Substitutions in a minibinder against a Rhizorhapis gamma-glutamylcyclotransferase family protein

Target, a gamma-glutamylcyclotransferase family protein from unclassified Rhizorhapis (possibly one domain of it): MTDPDLLFVYGSLRRSSDHPMAATLASGADYVGTATTQGALYRIDWYPGLVRTDDPGSVVNGDLFHLHSPENLLPLLDDYEECTNRFPQPHEYRREVTMVRCNGMNLSAWAYYYNHPVTSDMTLIWHNV

Starting minibinder: MSEEELIELAMKVFHEYRRIKPEYRAKGYTMEEVIDMAANNVVGDDEELKKKLIELLPLFKKS

Folding the sequences together gives this model.
């Protein structure tokens, strides 16, 4: 089983974002389209976090990118997400493979999952666009 | 101070915020109060500089 060359993003890395790292992603990838993944999206202070959930009706909207060179780009994105060895553990995010729905197809993609416990000061985001 | 230097300081505030957040949120401090504490820890009691750094924190939004 090989690692995917697709990345699903739901926050500052989305195509509509004005964050500089969104531009870095876009320059190293092809935009595939809008996509969904099964999960829950929480607001952690001012930024979102994707969490796995048992509710099959719980869906998160995002963008799907096809990475030109995952081996070159993913280390930069991992560093941005602070989930490399130079950051203390437990990391706030962890990169995991997930299933996404895009253009009528089910595809495997990387996604950054929130990796700390969800606490009461975090709120569920019902309709991210 | 240069834009690069401000961004570096704001990143230090962001990391300090995350470091102290569990303790102080558990004590009932608000997010804004803990951010102010973090800014104080990094740059001291310079209200104008703290305000500039706090305005930059959204640059460190994730995913």
């Amino acid at each position: 089983m090989t690692d995917p060359d697709l990345l699903f993003v739901y926050g500052s890395l989305r195509r509509s974002s004005d964050h500089p790292m969104a531009a870095t992603l876009a320059s190293g990838a092809d935009y595939v389209g809008t996509a969904t993944t099964q999960g829950a999206l929480y607001r952690i202070d001012w930024y979102p976090g994707l969490v796995r959930t048992d509710d099959p009706g719980s869906v998160v909207n995002g963008d799907l990118f096809h990475l030109h060179s995952p081996e070159n780009l993913l280390p930069l994105l991992d560093d941005y997400e602070e989930c490399t060895n130079r950051f203390p553990q437990p990391h706030e995010y962890r990169r995991e493979v997930t299933m996404v729905r895009c253009n009528g197809m089910n595809l495997s993609a990387w996604a950054y999952y929130y990796n700390h416990p969800v606490t009461s000061d975090m709120t569920l985001i019902w309709h991210n666009v | 101070m240069s834009e690069e230097e401000l961004i570096e300081l704001a990143m230090k505030v962001f990391h300090e915020y995350r470091r102290i957040k569990p303790e102080y949120r558990a004590k009932g401090y608000t997010m804004e109060e803990v951010i102010d504490m973090a800014a104080n820890n990094v740059v001291g009691d310079d209200e104008e500089l703290k305000k500039k750094l706090i305005e930059l924190l959204p640059l460190f939004k994730k995913s």

Every structure and binding effect described here was predicted by computation, and none was measured.

1. Phe60→Trp, in the binder's third helix, sent computed binding far below that of the starting design, which served as the reference. Phe60 had only grazed the target's Trp46 and Tyr47. The indole may have been too bulky, but the mutant had no reliable pose in which to check.

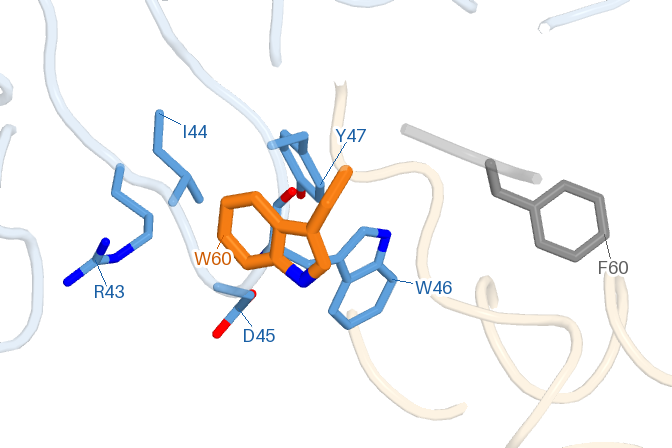
Phe60→Trp overlaid on the reference pose near target Trp46 and Tyr47, with the old side chain gray, the new one orange and target residues blue. The close-ups each come from a single predicted structure, whose polar contacts are dashed; some don't hold up in repeat predictions, and the text doesn't count them.

2. Lys61→Trp with Ser63→Arg, in the binder's C-terminal loop, was predicted to be very damaging. Lys61 had lain against target Ser12, His19 and Tyr47, while Ser63 hydrogen-bonded to Tyr10, Gly11 and Glu81. No dependable pose emerged, perhaps because one or both larger side chains crowded the site.

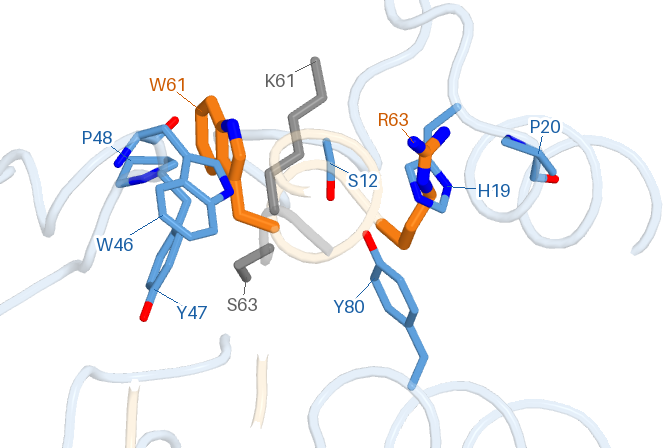
Lys61→Trp and Ser63→Arg overlaid on the reference pose, near target Ser12, His19, Tyr47 and Tyr80.

3. Ile35→Ala, in the second helix, was predicted to weaken binding greatly. Ile35 had merely brushed target Trp46, and alanine made no lasting contact. So small a loss hardly explains the result; the isoleucine may have supported the binder's own fold.

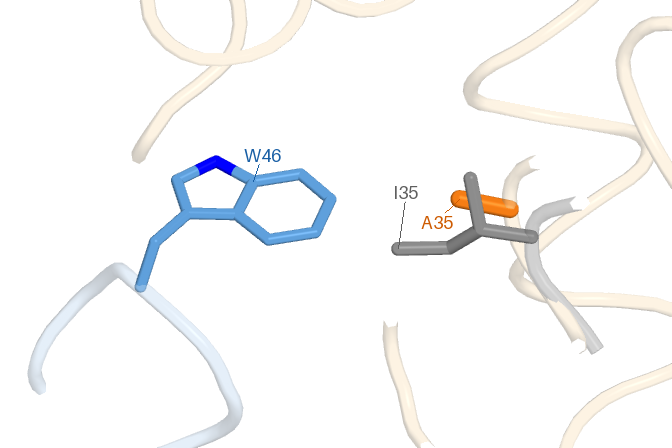
Ile35→Ala beside target Trp46.

4. With Phe14→His and Arg25→Gln, both in the first helix, computed binding went down sharply. Phe14 had packed against target Trp46 and Tyr47, whereas histidine kept only Trp46. Gln25 replaced the salt bridge to target Asp121 with a hydrogen bond, although binder Lys21 picked up that charge. Either substitution could have been responsible.

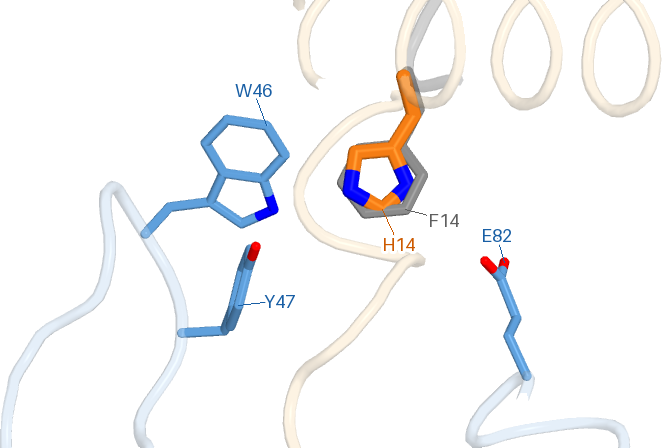
Phe14→His with target Trp46, Tyr47 and Glu82.

5. Leu57→Ile with Leu59→Glu, in the third helix, underperformed badly in silico. The leucines had made backbone hydrogen bonds to target Trp46 and His19, respectively, and Leu57 also rested on Trp46. A β-branched residue or a new charge might have disturbed this stretch, but the pose was too uncertain to tell.

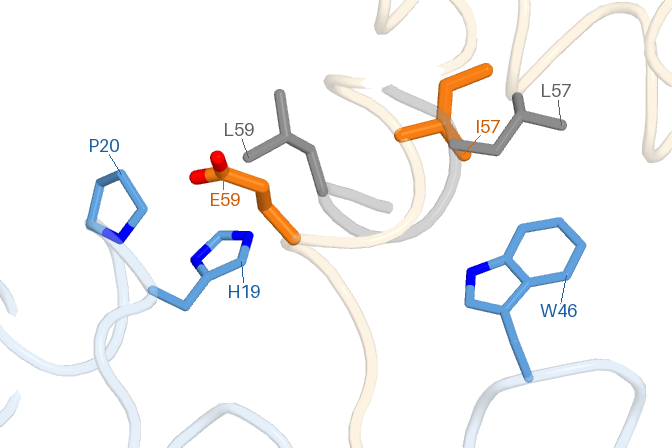
Leu57→Ile and Leu59→Glu near target His19, Pro20 and Trp46.

6. Phe14→Met was predicted to weaken binding. Methionine held on to target Trp46 but lost Tyr47, which instead formed a hydrogen bond with binder Arg18. A flexible hydrophobic chain apparently could not replace a flat ring spanning both aromatics.

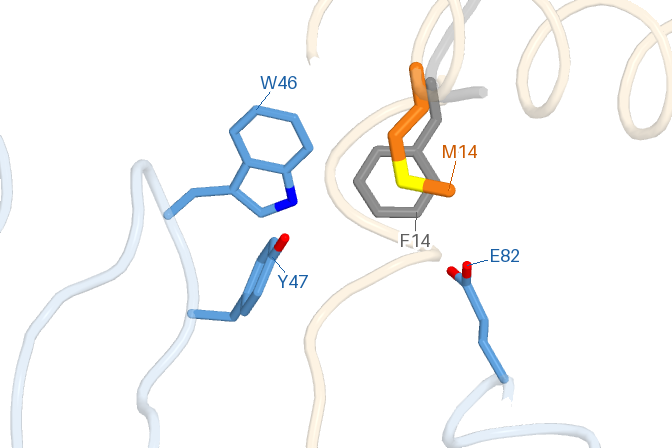
Phe14→Met with target Trp46, Tyr47 and Glu82.

7. Leu59→His lowered computed binding. The backbone hydrogen bond to target His19 survived, while binder Lys62 lost its packing on target Glu81 and Ser63 gained a hydrogen bond there. These small shifts offer no clear explanation.

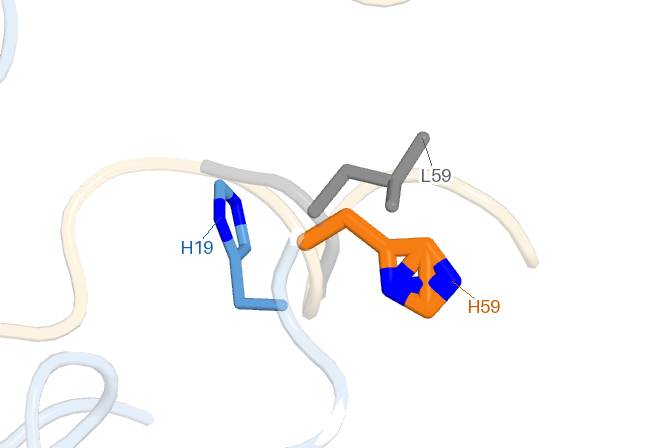
Leu59→His beside target His19.

8. Tyr17→Asp, in the first helix, was predicted to be severely damaging. The tyrosine had hydrogen-bonded to target Asp45 and packed against both Asp45 and Trp46. Aspartate gave this up and set a negative charge beside Asp45, probably adding repulsion. Some contacts of the binder's C-terminal loop also disappeared.

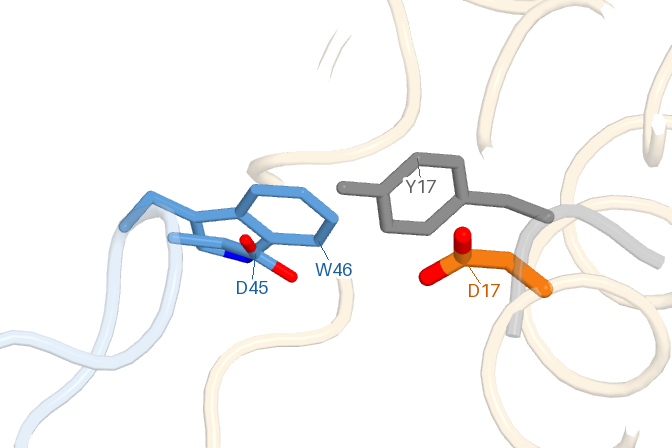
Tyr17→Asp with target Asp45 and Trp46.

9. The Lys62→Leu mutant underperformed in silico. Lysine had packed against target Tyr47, Glu81 and Tyr93, hydrogen-bonded to the Tyr80 backbone and formed a salt bridge with Glu82. Leucine only packed against Tyr80 and Glu81. New contacts from binder Ile7 and Met11 did not compensate, suggesting that this acidic patch favors a long, positively charged side chain.

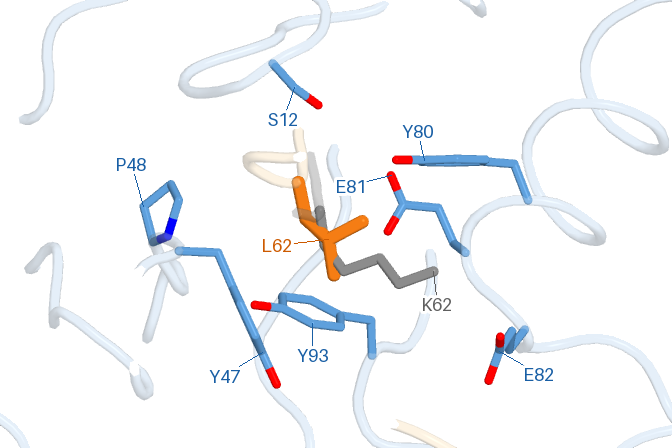
Lys62→Leu among target Tyr47, Tyr80, Glu81, Glu82 and Tyr93.

10. Computed binding went down with Phe14→Glu. Like methionine, glutamate reached target Trp46 but not Tyr47, again pointing to the missing ring. Its carboxylate also sat near target Glu82, a likely further cost.

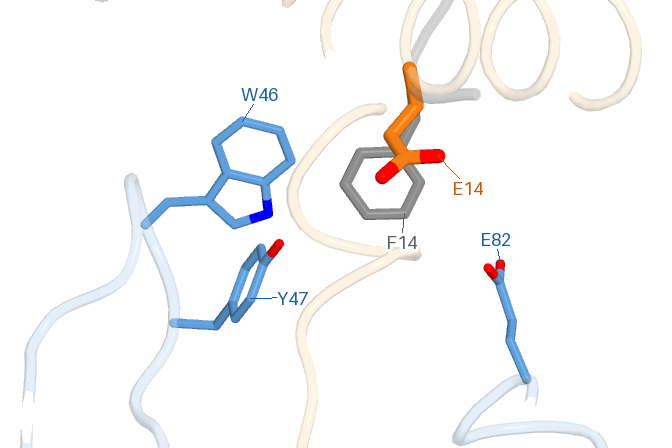
Phe14→Glu with target Trp46, Tyr47 and Glu82.

11. His15→Asn in the first helix, together with Lys61→Ala, was predicted to strengthen binding, and this mutant became the reference. Asn15 lost the histidine's contacts with target Glu82. Ala61 kept the backbone hydrogen bond to target Tyr80 but let go of Ser12, His19 and Tyr47. Binder Ser63, meanwhile, gained packing on target Tyr93 and a hydrogen bond to Glu81. The loop may have settled more comfortably, though neither substitution can be credited alone.

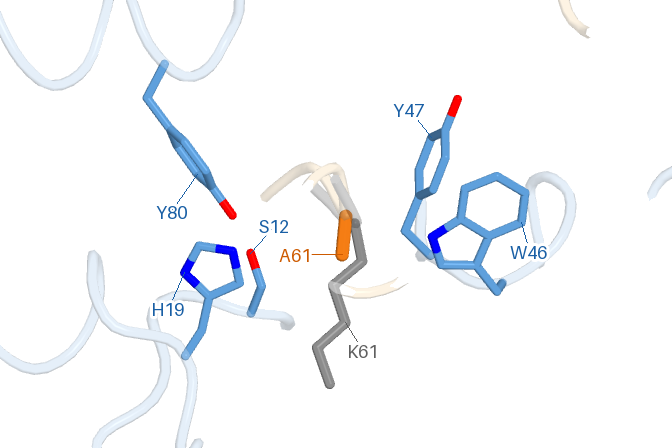
Lys61→Ala near target Ser12, His19, Tyr47 and Tyr80.

12. Phe14→Ile underperformed the new reference in silico. Isoleucine also touched target Trp46 without reaching Tyr47, and binder Ser63 lost its packing on target Tyr93. Hydrophobicity alone again seemed insufficient at position 14.

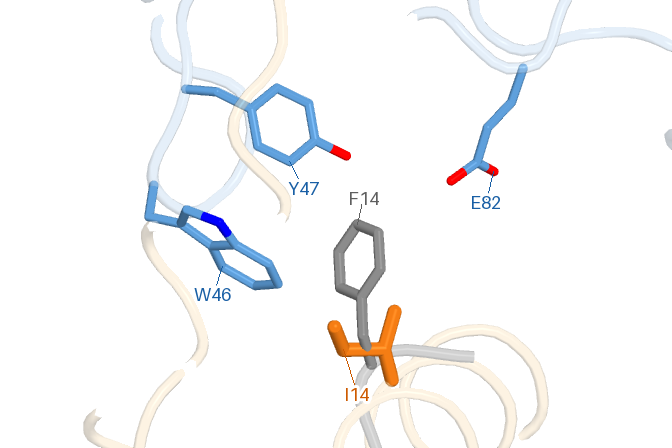
Phe14→Ile with target Trp46, Tyr47 and Glu82.

13. Ser63→Ala was predicted to be advantageous and was carried into the reference, joining Asn15 and Ala61. The hydroxyl's hydrogen bonds to target Tyr10 and Glu81 disappeared, as did a backbone bond to Ser12. Alanine kept the backbone bonds to Gly11 and Glu81 and added Pro48 to its packing against Tyr10 and Tyr93. A methyl group probably suited this ring-lined pocket better than a hydroxyl that had to shed water.

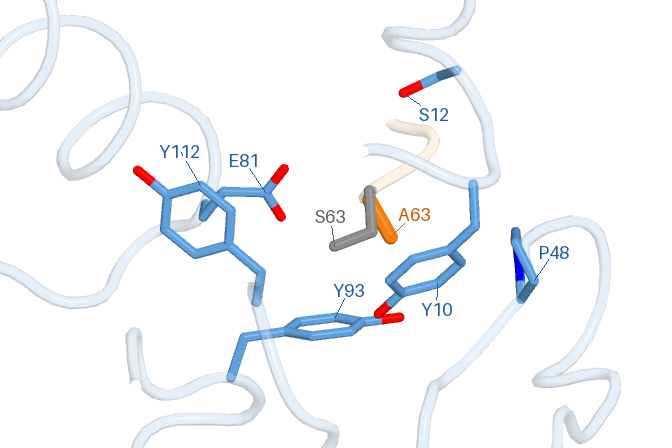
Ser63→Ala among target Tyr10, Pro48, Glu81 and Tyr93.

14. Phe14→Gln with Ala61→His drove computed binding steeply down. Gln14 lost target Tyr47, like the other replacements there. His61 added packing against target Ser12 and Tyr47 and hydrogen bonds to Ser12 and the Trp46 backbone, but binder Ala63 came away from target Pro48. Losing the phenyl ring and enlarging residue 61 may both have contributed.

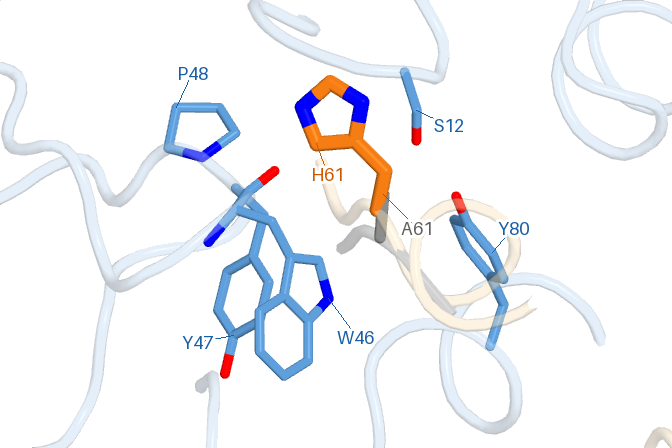
Ala61→His near target Ser12, Trp46, Tyr47, Pro48 and Tyr80.

15. Pro58→Lys, in the third helix, was predicted to be tolerated, with essentially no change, and was not retained. Both residues only skimmed target His19 and Trp46, consistent with a position at the rim of the interface.

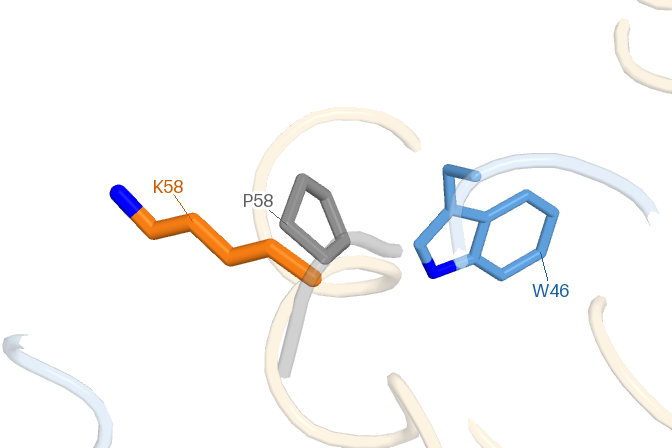
Pro58→Lys near target Trp46.

16. Ala61→Ile was predicted to weaken binding. Isoleucine packed against target Ser12, His19 and Tyr47, much as the original lysine had, while binder Leu59 lost its backbone hydrogen bond to His19. The extra bulk may have displaced the neighboring backbone, costing more than the added packing returned.

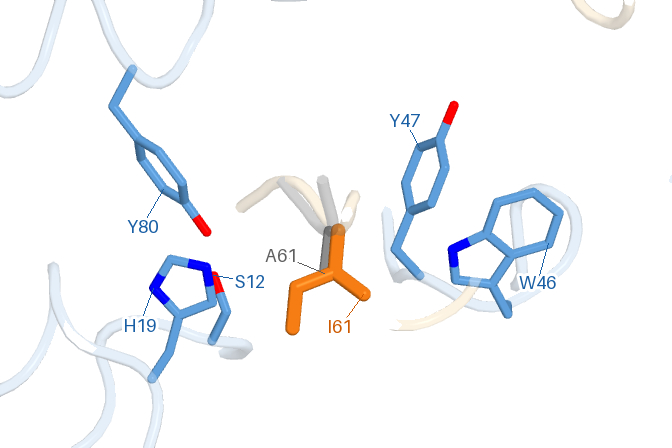
Ala61→Ile near target Ser12, His19, Tyr47 and Tyr80.

The best design carried His15→Asn, Lys61→Ala and Ser63→Ala. It far outperformed the starting design in silico, and its interface was predicted with confidence.

Final sequence: MSEEELIELAMKVFNEYRRIKPEYRAKGYTMEEVIDMAANNVVGDDEELKKKLIELLPLFAKA

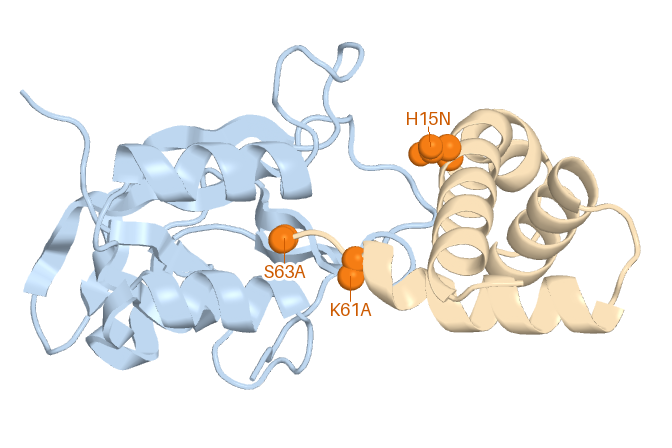
The final complex, with the target pale blue, the binder pale orange and the side chains that differ from the start as orange spheres.

Against this target, the predictions favor a first helix with phenylalanine at 14, spanning target Trp46 and Tyr47, and tyrosine at 17, hydrogen-bonded to Asp45. Around them, binder Arg18 paired with target Glu82 and Glu92, Lys21 with Asp45, and Arg25 with Asp121, although these salt bridges were not tested individually. Binder Met31 also packed against target Asp45, and Leu57 and Leu59 tied the third helix to Trp46 and His19 through backbone hydrogen bonds.

In the binder's C-terminal loop, the predictions favor a lysine between two small residues. Ala61 offers its backbone to target Tyr80, Lys62 reaches Glu82, and Ala63 fits against Tyr10, Pro48 and Tyr93. They argue against acidic side chains at 14 or 17, a nonaromatic residue at 14, an uncharged hydrophobe at 62, histidine at 59 and bulk at 61. Ile35 and Phe60 are best kept despite their marginal contact with the target, whereas position 58 accepted lysine with little predicted effect.